Q: One asparagine in a target loop touches three residues of the starting nanobody's CDR3. What surrounds it?

The target is a flavodoxin domain-containing protein from Methanosphaera: MNIEIRYYTKSGHTQKLAKAIAEELNITAKTIDKPLEKDVDILFLGSSIYGNSIDPAITKFFNNINVNIGLIVNFSTAGSIESTYEQVKELAQLYNIPISSKEFHCPGEFVGMNTGRPNNNDIENIKKFTHNFI

The starting nanobody is: QVQLVESGGGLVQPGGSLRLSCAASGFTFSKHLMTWVRQAPGKGPEWIATIVPGGETVYADSTKGRFTISRDNAKNTLYLQMTSLKPEDTALYYCARIAPRYPSSGGLDYRGPGTQVTVSS

Folding the sequences together gives this model.
């Protein structure tokens, strides 16, 4: 089974989650600007939201897909409670790519809020979450 | 050699039920995600449902609540339980390791020949 990780991060918080998934699966996480070069069974797709919208890099990534993807699994960090899930789901549906209804979201440290997040417990939790798909 | 063989199709009245099976061989079935896809005459392939090794299931909106995907790893068999069938469910149903939208790359996809489901009064 080919599993890939792609993530967008502005402050490194989503990268912490991506690296935890990569460690648990013994694979490499890559940033969202790296295209998918062959069919992917499961794509762990990471993003962050520190305002109202996901970054245009995520939209560009979807627009450049030219391989088959079996399932997208979303993960995200945010300065607020809201995850990126609904926006990523809309993109996945637009491109007819299956997306899991189960996603991982945790706070990311942002200007006096969510200090130290993602923390070691968040890392442990995303590793456990990852096993639901393998 | 990877092989997928579907069965259980047939003619059924609207509101009826069918259970499709997909027998798999030539790969470690228990470690692969599996997918049901259908193709109606004159239409492109339509993804129906996916099940991962960990047990998570995902459904297309068109069949959510009516169709159930499951697997038996001991028998290397994938299932699709269909209920409340409608004429628009008429299609060739096939299983695959990945839903095809593009020509395969990397050898990760294979599909069976399919089983015909016809929903008609």

A: That asparagine is N68. The target site also includes acidic D39 and D41, hydrophobic P98 and F133, and basic K102. Numbering runs sequentially along each chain, not by an antibody scheme. All structures and binding effects here are computed, not measured.

Q: The first step is H32Y, in the binder's CDR1. What happens?

A: H32 only grazes target M1. The mutation is predicted to be harmless but no gain, so the starting design remains the current lead. Y32 brushes target M1 and D41, probably too lightly to matter.

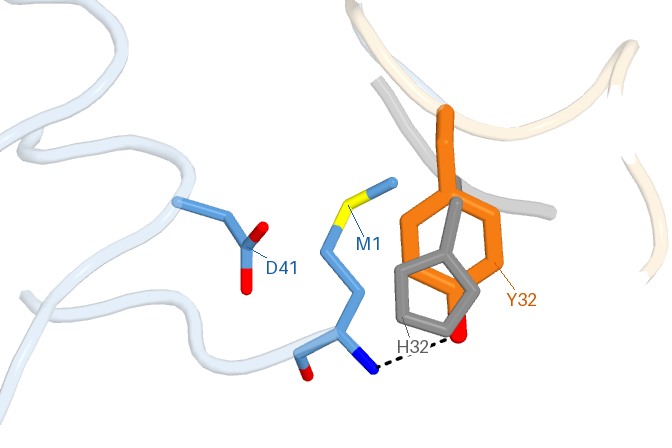
H32Y near target M1 and D41, with the old side chain gray, the new one orange and target residues blue. Throughout, dashed lines are the polar contacts of just the one model drawn; the text follows the consensus of the predictions, so the two can differ.

Q: What about Y102R with L108Y, in CDR3?

A: Y102 lies against target N66 and V67 and hydrogen-bonds to I65 and N68, while L108 touches target D39. Computed binding stays about level, and neither is kept. R102 only skims that loop, Y108 still meets D39, and binder D61 gains a hydrogen bond to target Q93, so losses and gains may cancel.

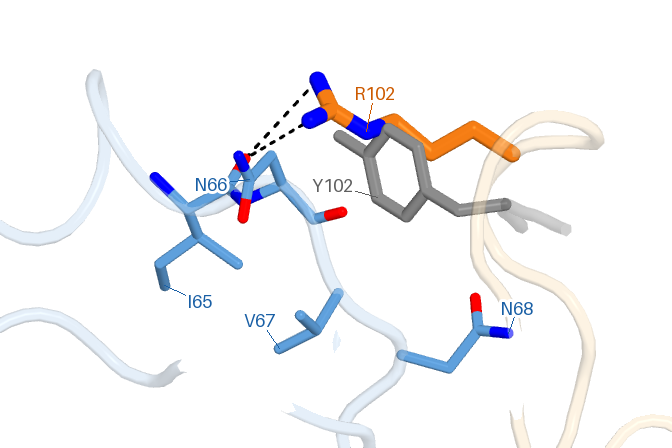
Y102R beside target I65, N66, V67 and N68.

Q: And I98E, also in CDR3?

A: I98 rests on target N68, I69 and G70. The calculation strongly disfavors the mutation and finds no reliable placement for the binder. A negative charge near target D39 and D41 is a plausible cause.

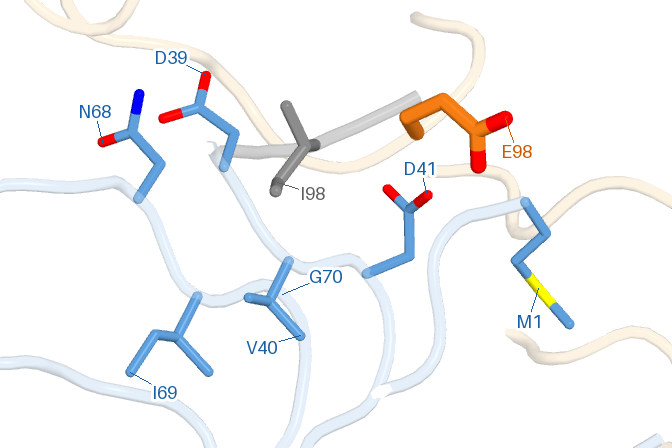
I98E with target D39, D41, N68 and G70.

Q: How does H32W with R101M fare?

A: H32 grazes target M1. R101 hydrogen-bonds to the backbone of target Y95 and, through its own backbone, to N68. Computed binding goes up, making this the current lead. The larger W32 settles against target M1 and D41, and M101 keeps only the N68 bond. Binder E56 gains hydrogen bonds to target S101, while binder V52 and P53 lose contacts. Neither mutation can be credited alone.

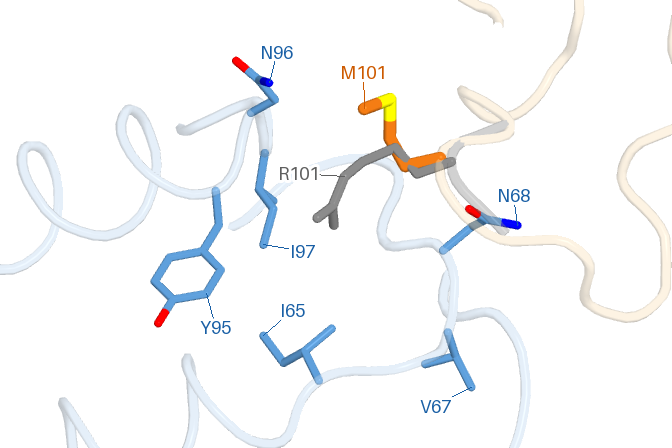
R101M near target N68, Y95 and N96.

Q: What does S104G do?

A: This CDR3 serine hydrogen-bonds to target D39. Replacing it is predicted to be very harmful. Glycine holds no lasting contact; it lacks the hydroxyl and may also loosen the loop.

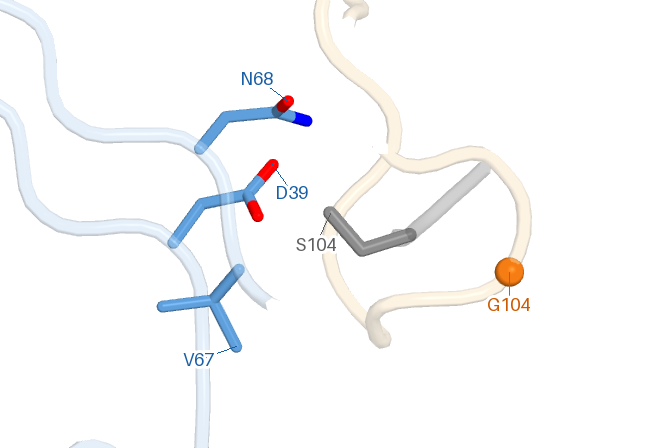
S104G beside target D39, V67 and N68.

Q: And I98L together with S105R?

A: I98 sits on target N68, I69 and G70, and S105 now only brushes D39. The calculation is indifferent, so the current lead stays. L98 touches target D39 and N68, while R105 reaches E37, K38, D39, N66 and V67. The added contacts do not explain the flat result.

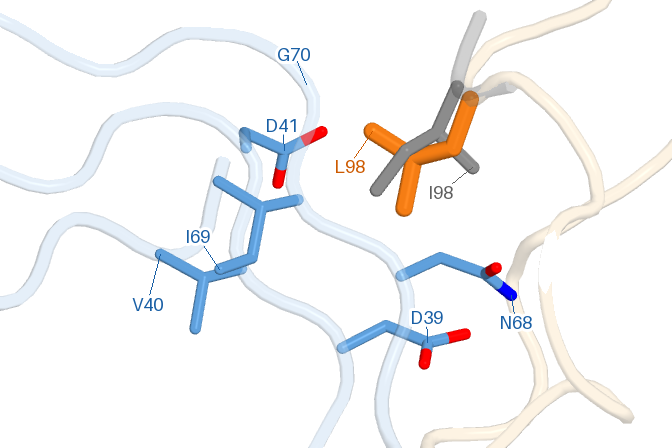
I98L among target D39, D41, N68 and G70.

Q: What about Y102R alone?

A: Y102 lies along target I65 through N68, hydrogen-bonding at both ends. Computed binding goes down. Arginine keeps the N68 bond but trades the I65 bond for one to target Y95. A flat ring may fit this loop better, a cost perhaps masked earlier by L108Y or the different background.

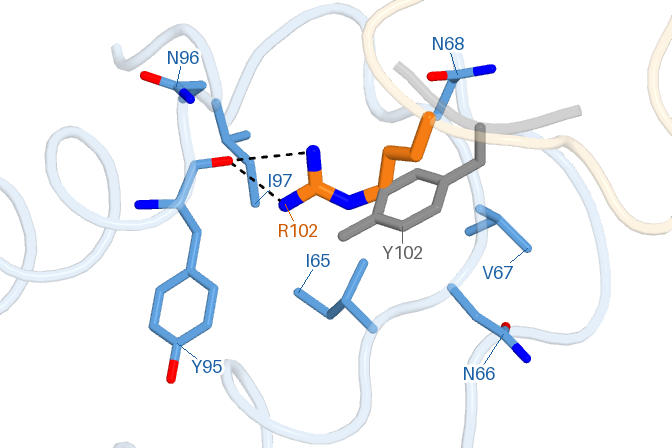
Y102R with target I65 through N68, Y95 and I97.

Q: What comes of pairing M101G with S105R?

A: M101's backbone bonds to target N68, and S105 lightly touches D39. The pair is heavily disfavored by the calculation, with no dependable bound arrangement. Glycine might make CDR3 too flexible, though this step does not isolate it.

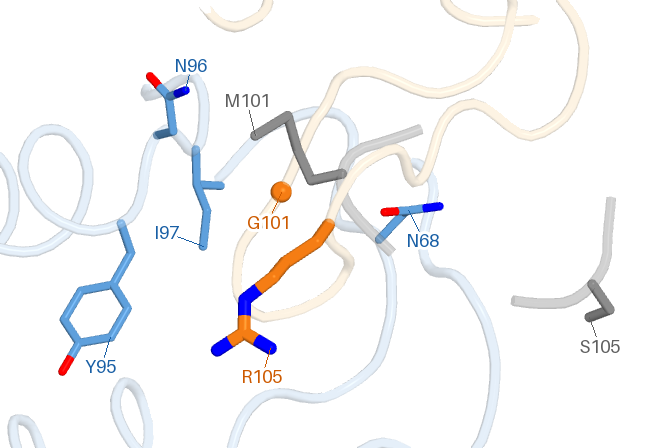
M101G and S105R, with target N68, Y95, N96 and I97.

Q: And P103Y with S105R?

A: P103 has no stable partner, and S105 grazes target D39. This combination is predicted to be harmful. R105 forms a salt bridge with D39, and Y103 makes the contacts along target I65 through N68 that Y102 makes in the current lead. That suggests a shifted loop, whose cost may outweigh the salt bridge.

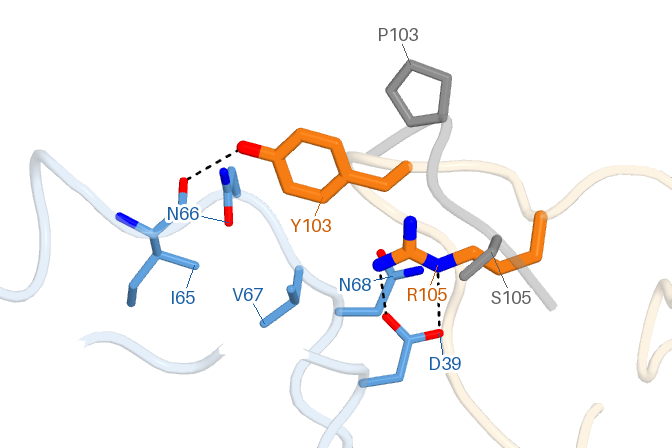
P103Y and S105R near target D39 and I65 through N68, with the old binder laid onto the new pose.

Q: What happens with Y102Q?

A: Y102 covers target I65 through N68. Computed binding goes down sharply. Glutamine retains V67 and N68 but loses I65 and N66, apparently lacking the ring's reach and broad face.

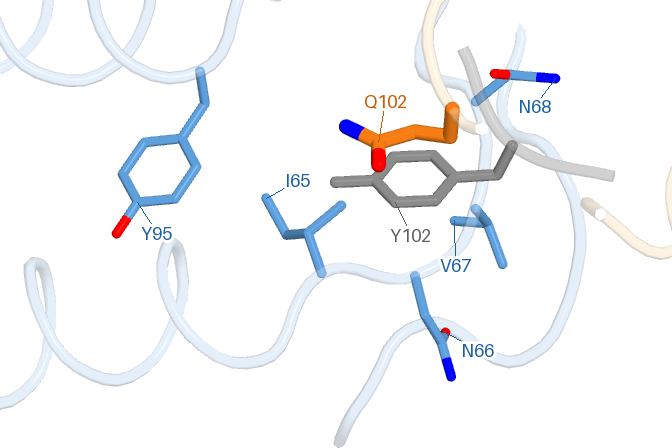
Y102Q beside target I65 through N68 and Y95.

Q: How about V58A, in CDR2?

A: V58 leans on target P98 and I99. The calculation favors alanine, which joins the current lead. A58 only skims target L71, I99 and S100, but binder P45 gains a backbone hydrogen bond to target N96, and binder V52 and P53 regain target F133 and M1. The smaller side chain may let the nanobody settle differently.

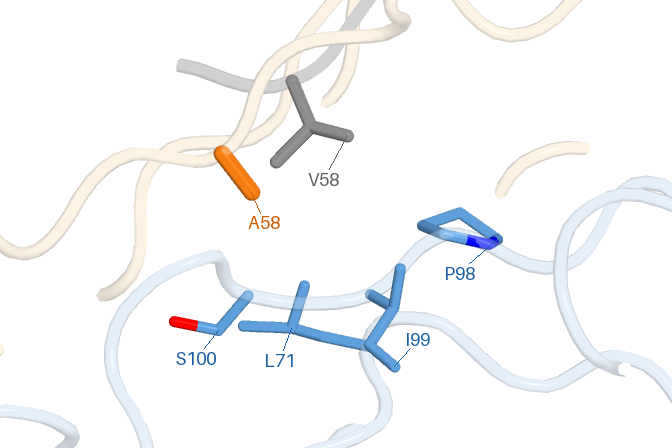
V58A near target L71, P98, I99 and S100.

Q: And S105K?

A: In the current lead, S105 hydrogen-bonds to target D39 through both side chain and backbone. Computed binding hardly moves, so serine stays. Lysine keeps the backbone bond and lies against target K38 and V67, seemingly an even trade.

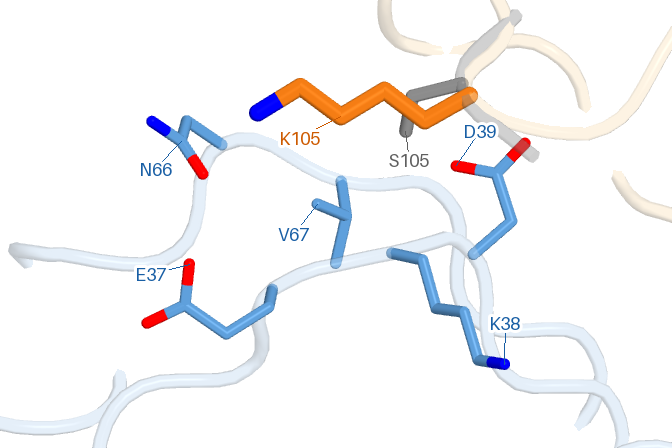
S105K with target K38, D39 and V67.

Q: What about L33F in CDR1 with E56H in CDR2?

A: L33 rests on target D41 and G70. E56 forms a salt bridge with target K102 and touches N132 and F133. The pair is predicted to be very harmful, and no trustworthy complex emerges. Crowding by the ring, loss of the salt bridge, or both could be responsible.

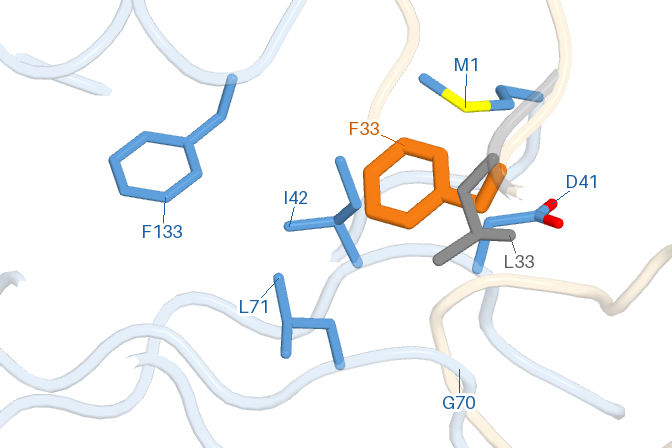
L33F near target D41, G70 and L71, with the variant laid onto the earlier design's pose.

Q: What does I98H do?

A: I98 now contacts target D41, N68 and G70. Computed binding goes down steeply. Histidine keeps those neighbors and even hydrogen-bonds to D41, so the contacts leave this unexplained. Burying a polar ring may be costly.

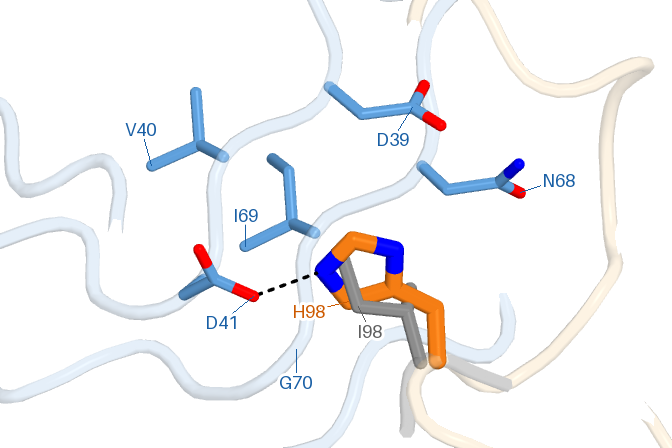
I98H among target D41, N68 and G70.

Q: And I98L alone?

A: I98 again starts against target D41, N68 and G70. Leucine is predicted to be helpful and enters the current lead. It touches target D39 and N68, and the surrounding contacts rearrange: binder W47 and P100 gain backbone hydrogen bonds to target N96, binder A99 meets target P98, and binder Y102 releases target I65. Different branching may let CDR3 reseat. The earlier level result with leucine included S105R and lacked V58A; either could matter.

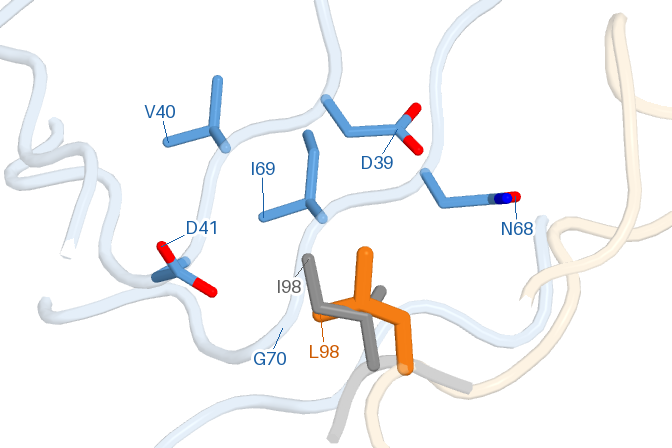
I98L beside target D39, D41, N68 and G70.

Q: How does L33N fare?

A: L33 sits against target D41 and G70. Asparagine is strongly disfavored by the calculation, leaving the binder's placement uncertain. It is similar in size but polar, which suggests that leucine's hydrophobic surface matters.

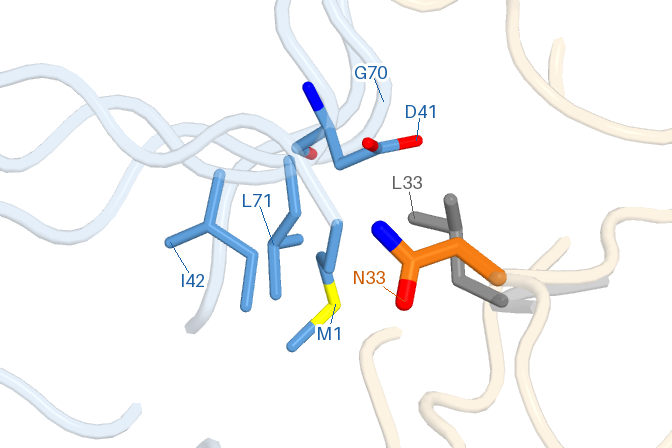
L33N near target D41 and G70, with the variant laid onto the earlier design's pose.

Q: Which design comes out best overall?

A: The one carrying H32W, V58A, I98L and R101M. Its computed binding is far above the start's, and its interface is confidently predicted.

Its sequence is: QVQLVESGGGLVQPGGSLRLSCAASGFTFSKWLMTWVRQAPGKGPEWIATIVPGGETAYADSTKGRFTISRDNAKNTLYLQMTSLKPEDTALYYCARLAPMYPSSGGLDYRGPGTQVTVSS

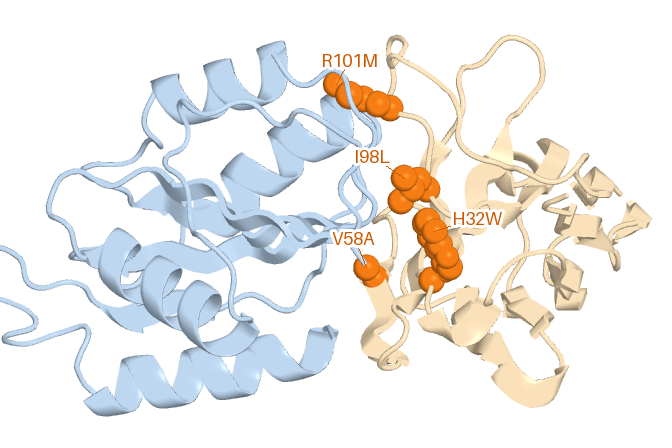
The whole final complex, with the target pale blue, the binder pale orange and side chains that differ from the start as orange spheres.

Q: What does this target want from a binder?

A: The predictions favor aliphatic side chains against the patch formed by target D39, D41, N68 and G70, specifically leucine at binder positions 33 and 98. They also favor a small residue at 58, and W32 with M101 as a pair. In the final model, binder M101, S105 and G107 hydrogen-bond to target N68, and the backbones of binder P45, W47 and P100 bond to target N96. Binder E56 and D61 form salt bridges with target K102 and K89, respectively.

The calculation also prefers keeping binder Y102 and S104, although those comparisons precede the rearrangement that moves Y102 to target Y95. Binder position 105 tolerates lysine without benefit. The predictions argue against acidic or polar residues at 98, asparagine at 33, glutamine or arginine at 102 and glycine at 104, and against L33F with E56H, or S105R with either M101G or P103Y.